# Mutating a nanobody against a Leptolyngbya metal-sensing repressor

The starting design was a 120-residue nanobody that sat across a helical face of a metal-sensing transcriptional repressor from an unclassified Leptolyngbya. All structures and binding outcomes here were computed, with variants judged by a model's score for the interface, and none was measured.

Target, possibly a single domain: MKTPPTPHCPDHQRRLRAVVKRLVIELGHLEHSLADGLQDANIRAAATGLDTAIDCLNEHLANCRDRAAHRAA

Starting nanobody: QVQLVETGGGLVQAGGSLRLSCAASGNISTIRIMGWFRQAPGKQRELVAAIALLGKTKYADSVKGRFTISRDNTKGSVYLQMNSLKPEDTAVYYCAAADATGGWYDYDYWGRGTQVTVSS

This is the structural model for those sequences.
């Protein structure tokens, strides 16, 4: 007997949470480089880009939680 | 795995200043946002100020211009400089930290709080 896949895979959300955690760690490394006086425009742009990417992923994850809460209700 | 310890609370006269400190320990490498919340008796807990890893800040309107949040990423510490204190600022102040997937409003770790009392 086959069961259809669910629309929101818990493995998908778990993988994205792991990605976000790794990106925050790397953002900390770039921030440390900036604080140590590496005032490079490309490093600053990379850190800002990572920060934006984390916001986007967290928005996606927040929307998944909202949809799950509506279904349970 | 993250522990937060607040210090610096106390009793102060209106118009005075206090500086709150929060030390974070444990596995803090995934903490992106730290902040201060406060709760007065009979009121809901409210965000006072928050600071992200790259230094972006948010403040409650009621404290803007009087309070300054700052962060020492090397020490894992967050500070709240509170100037021009008013009796309305009387509350328990809580340090909080958001894990990597938390936002400005979803905090995973909380300190026990420190009392701030502003007298007339």

Numbering is sequential along each chain and follows no antibody scheme. In CDR1, Thr30 rested on the target's Lys21 and Ile25, while Arg32 lay against target Val24 and Ile54, formed salt bridges with Asp51 and Asp55, and hydrogen-bonded to the Asp51 backbone. Both CDR2 leucines, Leu53 and Leu54, met target Leu27, with Leu54 extending to Glu31, Ala47 and Asp51. Framework Asn73 hydrogen-bonded to target Glu31.

In CDR3, Ala100 covered target Val20, Lys21 and Val24, and its backbone hydrogen-bonded to Asn58. Thr101 touched target Arg17 and Val20, and Asp106 paired with target Arg65. Every mutation below was made in the nanobody.

## p.Ser29Gly, p.Leu54Ile and p.Asp99Gly

This variant scored level with the start, which remained the running best. Ser29 and Asp99 had only grazed the target, so the glycines had little to lose. The nanobody's new Ile54 kept target Leu27 and Asp51 but missed Glu31 and Ala47. Asn73 also left target Glu31 and Thr101 left Val20, while Thr74 gained target His32. The edge of the interface evidently allowed some rearrangement.

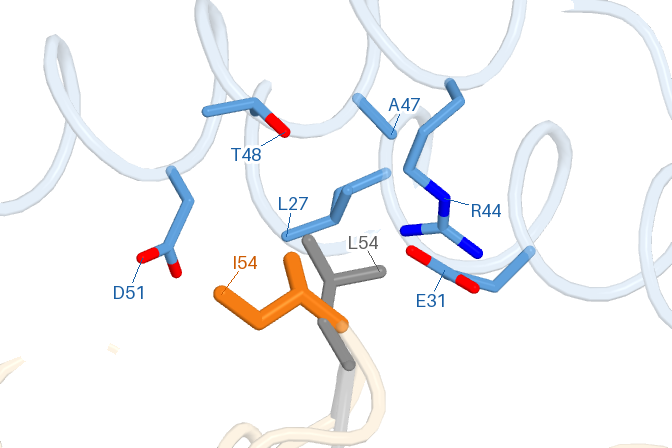
The p.Leu54Ile site, with the old side chain in gray, the new in orange, and target residues including Leu27, Glu31 and Asp51 in blue. In every panel, a dashed line is a polar contact in that particular model; the discussion ignores those that don't recur across predictions.

## p.Arg32His, p.Leu53Lys and p.Asp99Tyr

These mutations were far inferior by the score, and the variant could not be placed reliably on the target. Histidine is shorter than arginine and mostly uncharged, while lysine brought charge to a position that had touched target Leu27. Either might have hurt, as might the added bulk at 99.

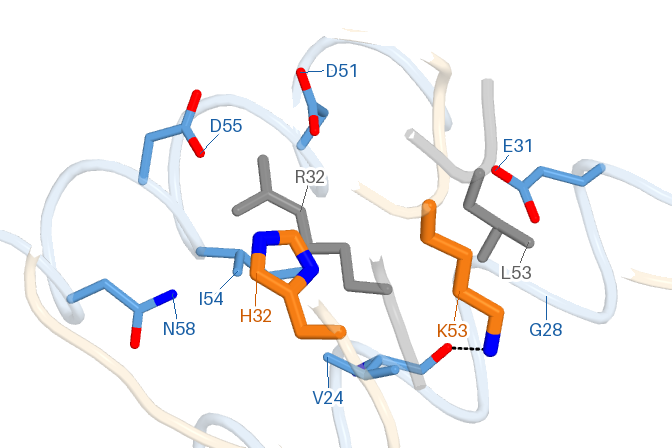
Mutations p.Arg32His and p.Leu53Lys, with target Val24, Glu31, Asp51 and Asp55.

## p.Arg32Lys, p.Gly102Tyr and p.Trp104Pro

The score rated this combination far inferior, with no trustworthy binding geometry. Lysine preserved the charge facing the target's aspartates. Gly102 had just brushed target Asn58 and Trp104 had made no stable contact, but replacing a glycine and inserting a proline could both have distorted CDR3.

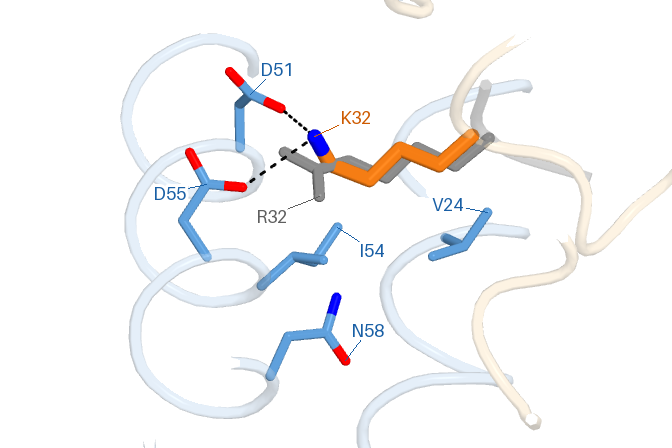
The p.Arg32Lys site, with target Asp51, Ile54 and Asp55.

## p.Thr101Gly

On its own, p.Thr101Gly was neither superior nor inferior by the score, and it was not kept. Threonine had leaned on target Arg17 and Val20, whereas glycine only skimmed Val20 and Asn58. That side-chain packing seemed dispensable.

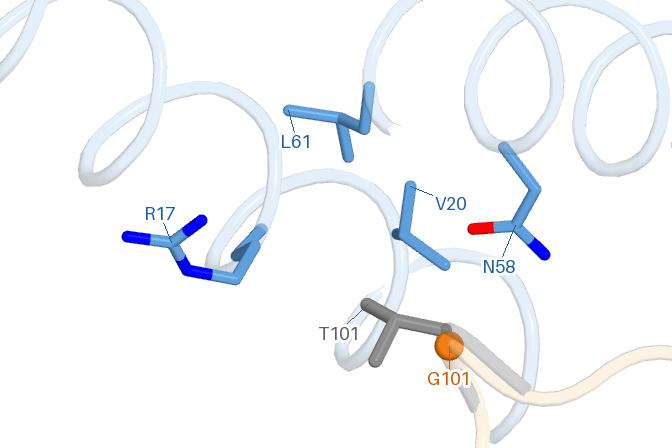
Mutation p.Thr101Gly beside target Arg17, Val20 and Asn58.

## p.Ser29Ala, p.Arg32Phe and p.Leu54Lys

This variant was far inferior to the running best by the score and had no dependable placement. Phenylalanine could not form salt bridges with target Asp51 and Asp55, and lysine put a charge where Leu54 had covered target Leu27 and Ala47. Both were more plausible causes than the small change at 29, though none was isolated.

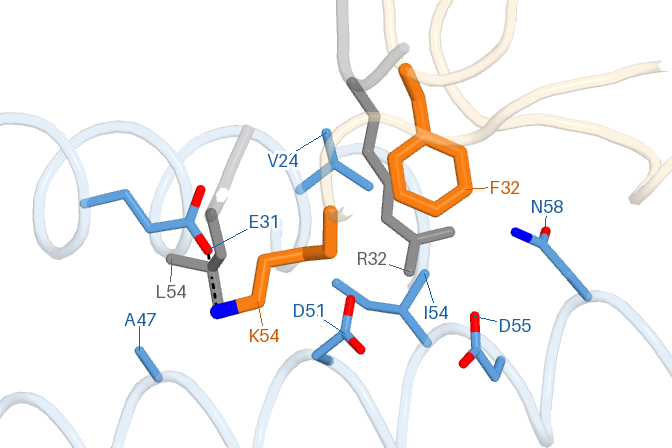
Mutations p.Arg32Phe and p.Leu54Lys, with target Val24, Glu31, Ala47 and Asp51.

## p.Thr30Ser, p.Arg32Leu and p.Thr101Gln

By the score, the trio was far inferior, and its position on the target was uncertain. Serine lacked threonine's methyl group beside target Lys21 and Ile25, leucine removed the charge facing the aspartates, and glutamine lengthened the side chain near target Arg17. Their effects could not be separated.

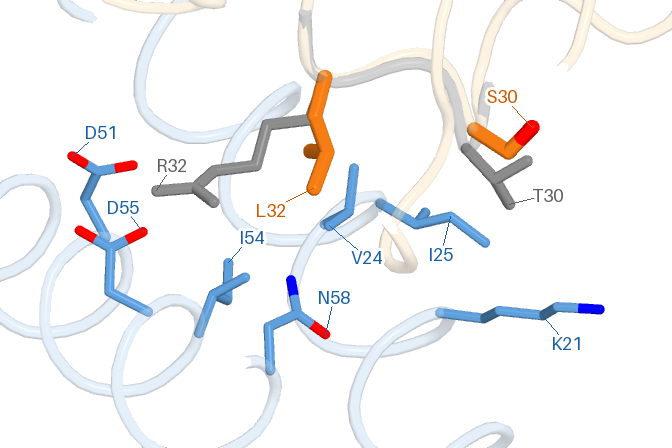
Mutations p.Arg32Leu and p.Thr30Ser laid onto the earlier design's pose, with target Lys21, Ile25, Asp51 and Asp55.

## p.Leu53Tyr, p.Thr101Ile and p.Asp106Lys

The variant came out inferior by the score. Tyr53 traded target Leu27 for Glu31, with which Leu54 and Asn73 no longer packed. Lys106 lost the salt bridge to target Arg65, as expected for a charge reversal. Ile101 added a contact with target Lys21, and the nanobody's Lys56 and Trp104 both reached target Asp55, but these gains apparently did not compensate.

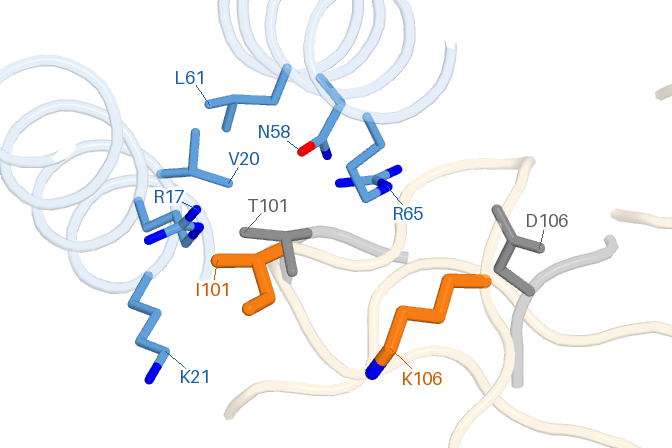
Mutations p.Thr101Ile and p.Asp106Lys, with target Arg17, Val20, Lys21 and Arg65.

## p.Arg32Lys

Tested alone, p.Arg32Lys scored on a par with the start, which stayed the running best. Lysine retained target Ile54 and the Asp55 salt bridge while giving up Val24 and both links to Asp51. Arginine's full network was therefore not required, and the earlier variant containing this lysine had probably suffered from its CDR3 mutations.

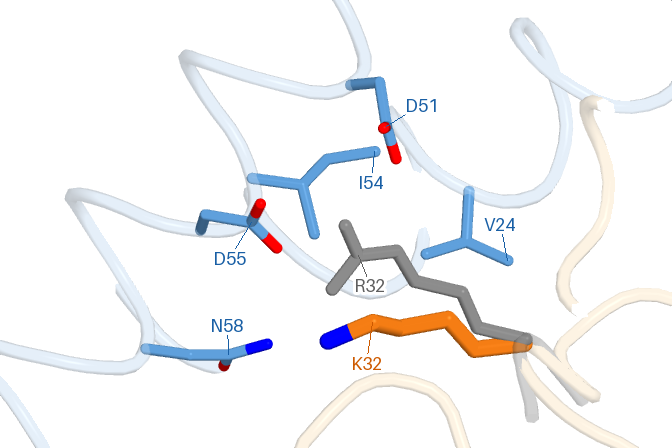
The single mutation p.Arg32Lys, with target Val24, Asp51, Ile54 and Asp55.

## p.Ala52Gly

Glycine at 52 was superior by the score, and this variant became the running best. Neither alanine nor glycine made a lasting target contact, so the position's contacts did not explain the gain. Glycine may have let CDR2 settle more comfortably just before its two leucines. In this model, Thr101 also touched target Leu61, and Asp106 no longer held Arg65.

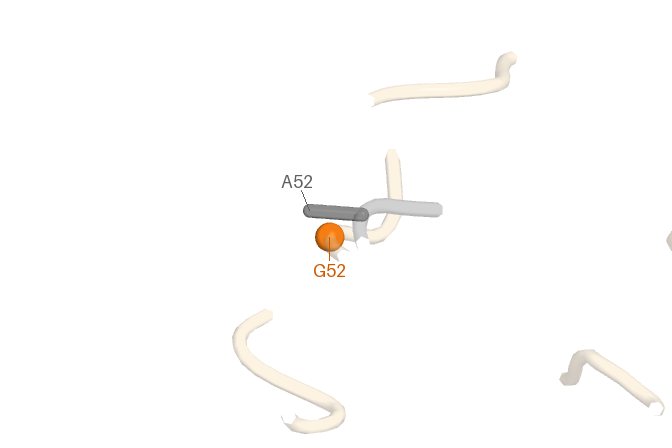
The p.Ala52Gly site, with no target residue close enough to be drawn.

## p.Leu54Phe, p.Asp106Tyr and p.Asp108Gly

Against the new running best, this set was far inferior by the score and yielded no convincing complex. Neither aspartate had been steadily engaging the target, whereas Leu54 had fitted among target Leu27, Glu31, Ala47 and Asp51. A rigid ring might have crowded that site, although the two CDR3 mutations could also have altered their loop.

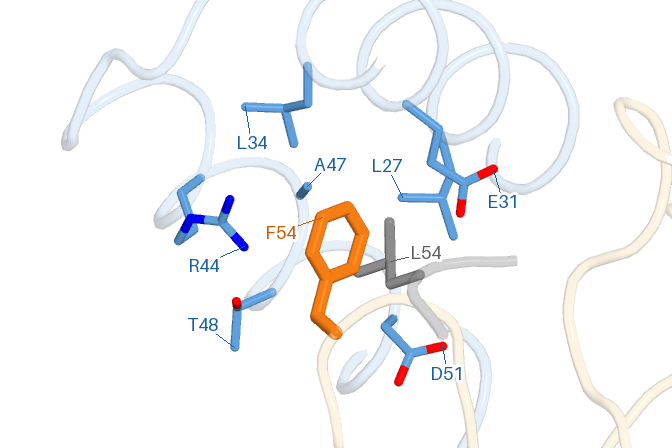
Mutation p.Leu54Phe amid target Leu27, Glu31, Ala47 and Asp51.

## p.Arg32Ser, p.Leu54Ile and p.Tyr107Phe

The score placed this variant as inferior to the running best. Ser32 kept only target Val24, losing both salt bridges. Isoleucine reproduced all of Leu54's contacts, and position 107 stayed clear of the target. Lys56 picked up target Asp51 and Tyr105 met Glu59, but Asn73 let go of Glu31. The losses at 32 and 73 may have outweighed those gains.

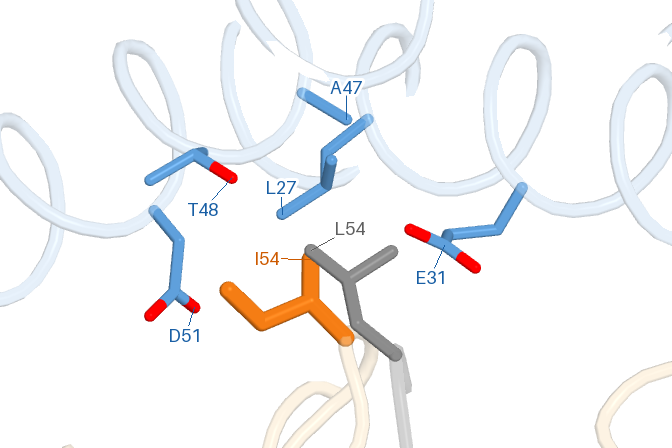
The p.Leu54Ile site, with target Leu27, Glu31, Ala47 and Asp51.

## p.Arg32Asn, p.Lys56Arg and p.Thr101Gly

Together these proved superior by the score, and all three were carried into the running best. Asn32 touched only target Val24, but Arg56, replacing a lysine with no steady contact, took over the salt bridges to both Asp51 and Asp55. The positive charge serving that pair had effectively moved from CDR1 to CDR2.

Gly101 exchanged threonine's packing for backbone hydrogen bonds to target Asn58 and Arg65. Ala100 gained target Arg17 while losing Val24 and its own bond to Asn58. Since p.Thr101Gly alone had been neutral in the starting design, the gain may have depended on the combination, and no single mutation could be credited.

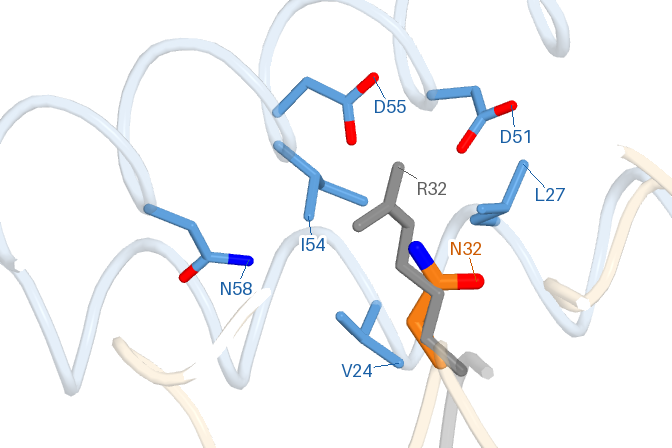
Mutation p.Arg32Asn, with target Val24, Asp51, Ile54 and Asp55.

## p.Gly102Tyr

This single mutation was far inferior by the score, leaving no reliable model of the complex. Gly102 had only lightly touched target Asn58 and Arg65, but it adjoined the backbone that bonded to them. Tyrosine probably either did not fit or disfavored the loop's conformation, which would also suit the earlier result with this mutation.

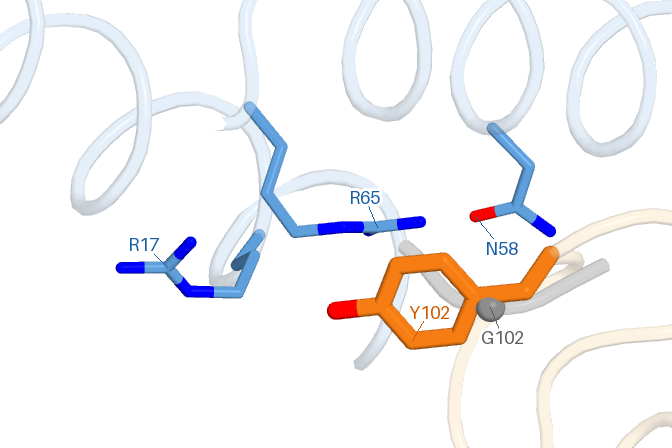
Mutation p.Gly102Tyr laid onto the earlier design's pose, with target Arg17, Asn58 and Arg65.

## p.Asp99Asn

The score found p.Asp99Asn far inferior, with no credible docking arrangement. Asp99 had barely reached target Lys21, so contacts explained little. Its charge might have complemented that lysine or supported CDR3, yet glycine had been tolerated here in the first variant. Any such requirement would have been specific to this background.

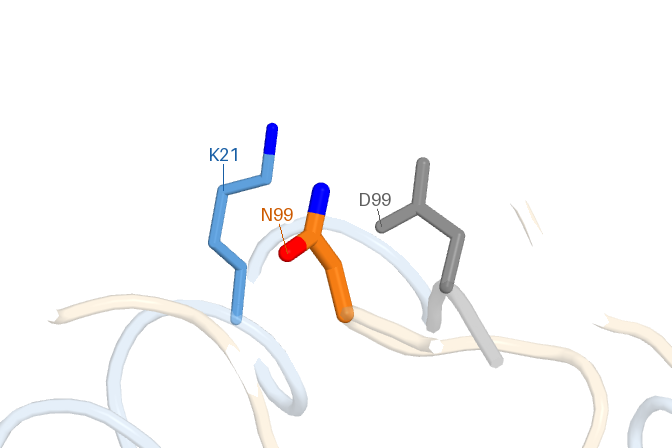
Mutation p.Asp99Asn near target Lys21.

## p.Leu54Arg

Arginine at 54 was far inferior by the score, and no clear binding mode emerged. Target Glu31 and Asp51 might have seemed inviting partners, but leucine had also covered Leu27 and Ala47. The site appeared to prefer a compact aliphatic group, consistent with the earlier isoleucine, lysine and phenylalanine variants.

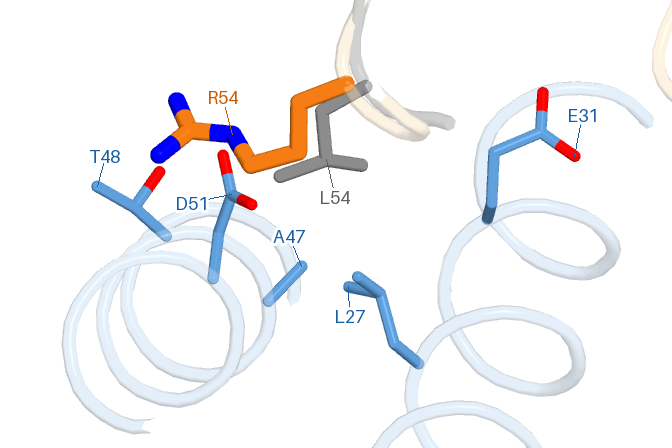
Mutation p.Leu54Arg laid onto the earlier design's pose, with target Leu27, Glu31, Ala47 and Asp51.

## p.Ser29Tyr, p.Leu53Asp and p.Ala100Ile

Far inferior by the score, this variant also lacked a well-defined position on the target. Aspartate put a charge where Leu53 had met target Leu27. Isoleucine enlarged a residue already nestled against target Arg17, Val20 and Lys21, and tyrosine added bulk near Val24 and Ile25. Any of the three could have been responsible.

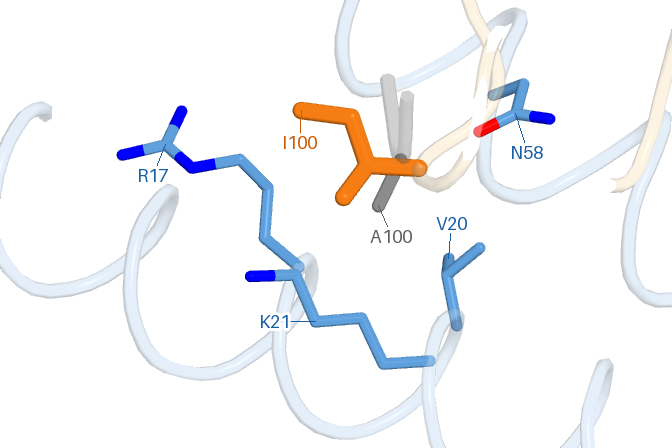
Mutation p.Ala100Ile laid onto the earlier design's pose, with target Arg17, Val20 and Lys21.

## p.Thr30Ser, p.Asn32Asp and p.Asp106Ser

These three were far inferior by the score. Ser30 kept target Lys21 but lost Ile25. Asp32 still touched target Val24 but brought a negative charge close to Asp51. Ser106 gave up the Arg65 salt bridge present in the running best, and Ala100 swapped its packing on target Arg17 for a backbone hydrogen bond. Repulsion and lost contacts probably acted together.

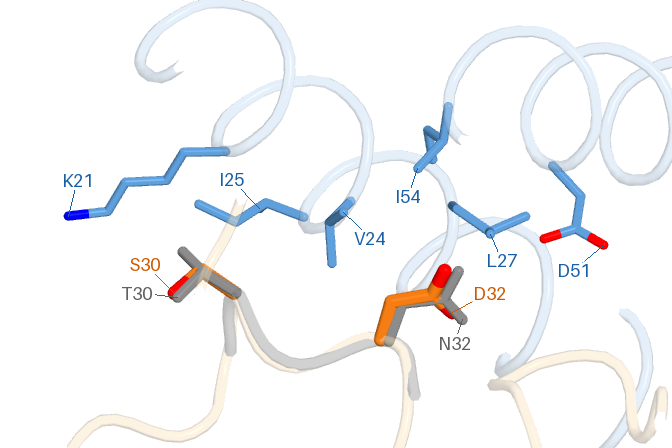
Mutations p.Asn32Asp and p.Thr30Ser, with target Lys21, Val24, Ile25 and Asp51.

## The overall best and what the target asks of a binder

The overall best carried p.Arg32Asn, p.Ala52Gly, p.Lys56Arg and p.Thr101Gly. It was far superior to the start by the score, although its predicted interface was only moderately confident.

Final nanobody: QVQLVETGGGLVQAGGSLRLSCAASGNISTINIMGWFRQAPGKQRELVAAIGLLGRTKYADSVKGRFTISRDNTKGSVYLQMNSLKPEDTAVYYCAAADAGGGWYDYDYWGRGTQVTVSS

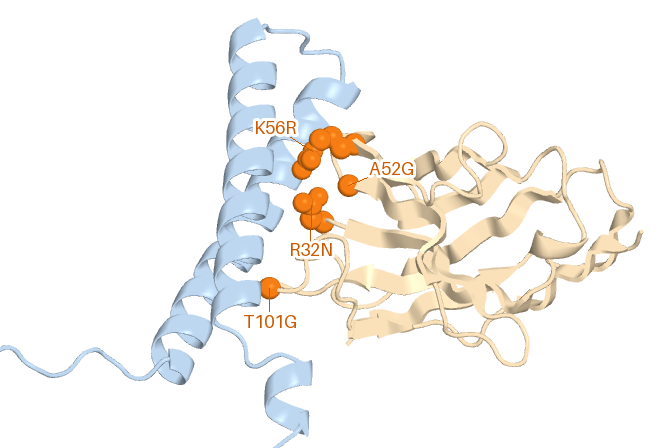
The whole final complex, with the target in pale blue, the nanobody in pale orange and side chains that differ from the start as orange spheres.

The predictions favored a positive side chain facing target Asp51 and Asp55, best supplied by Arg56 alongside a neutral Asn32, with Trp104 also hydrogen-bonding to Asp55. Around target Leu27 they favored aliphatic residues at nanobody positions 53 and 54, preceded by Gly52. Thr30 covered target Lys21 and Ile25, and Asn73 supplied a polar partner for Glu31.

In CDR3 they favored small residues: Ala100 against target Arg17, Val20 and Lys21, Gly101 offering its backbone to Asn58 and Arg65, and glycine at 102. Asp106 provided the countercharge for target Arg65.

Single mutations argued most clearly against arginine at nanobody position 54, tyrosine at 102 and asparagine at 99. More tentatively, the combined variants argued against charge at 53, an acid at 32, extra bulk at 54 or 100, and giving up Thr30 or Asp106.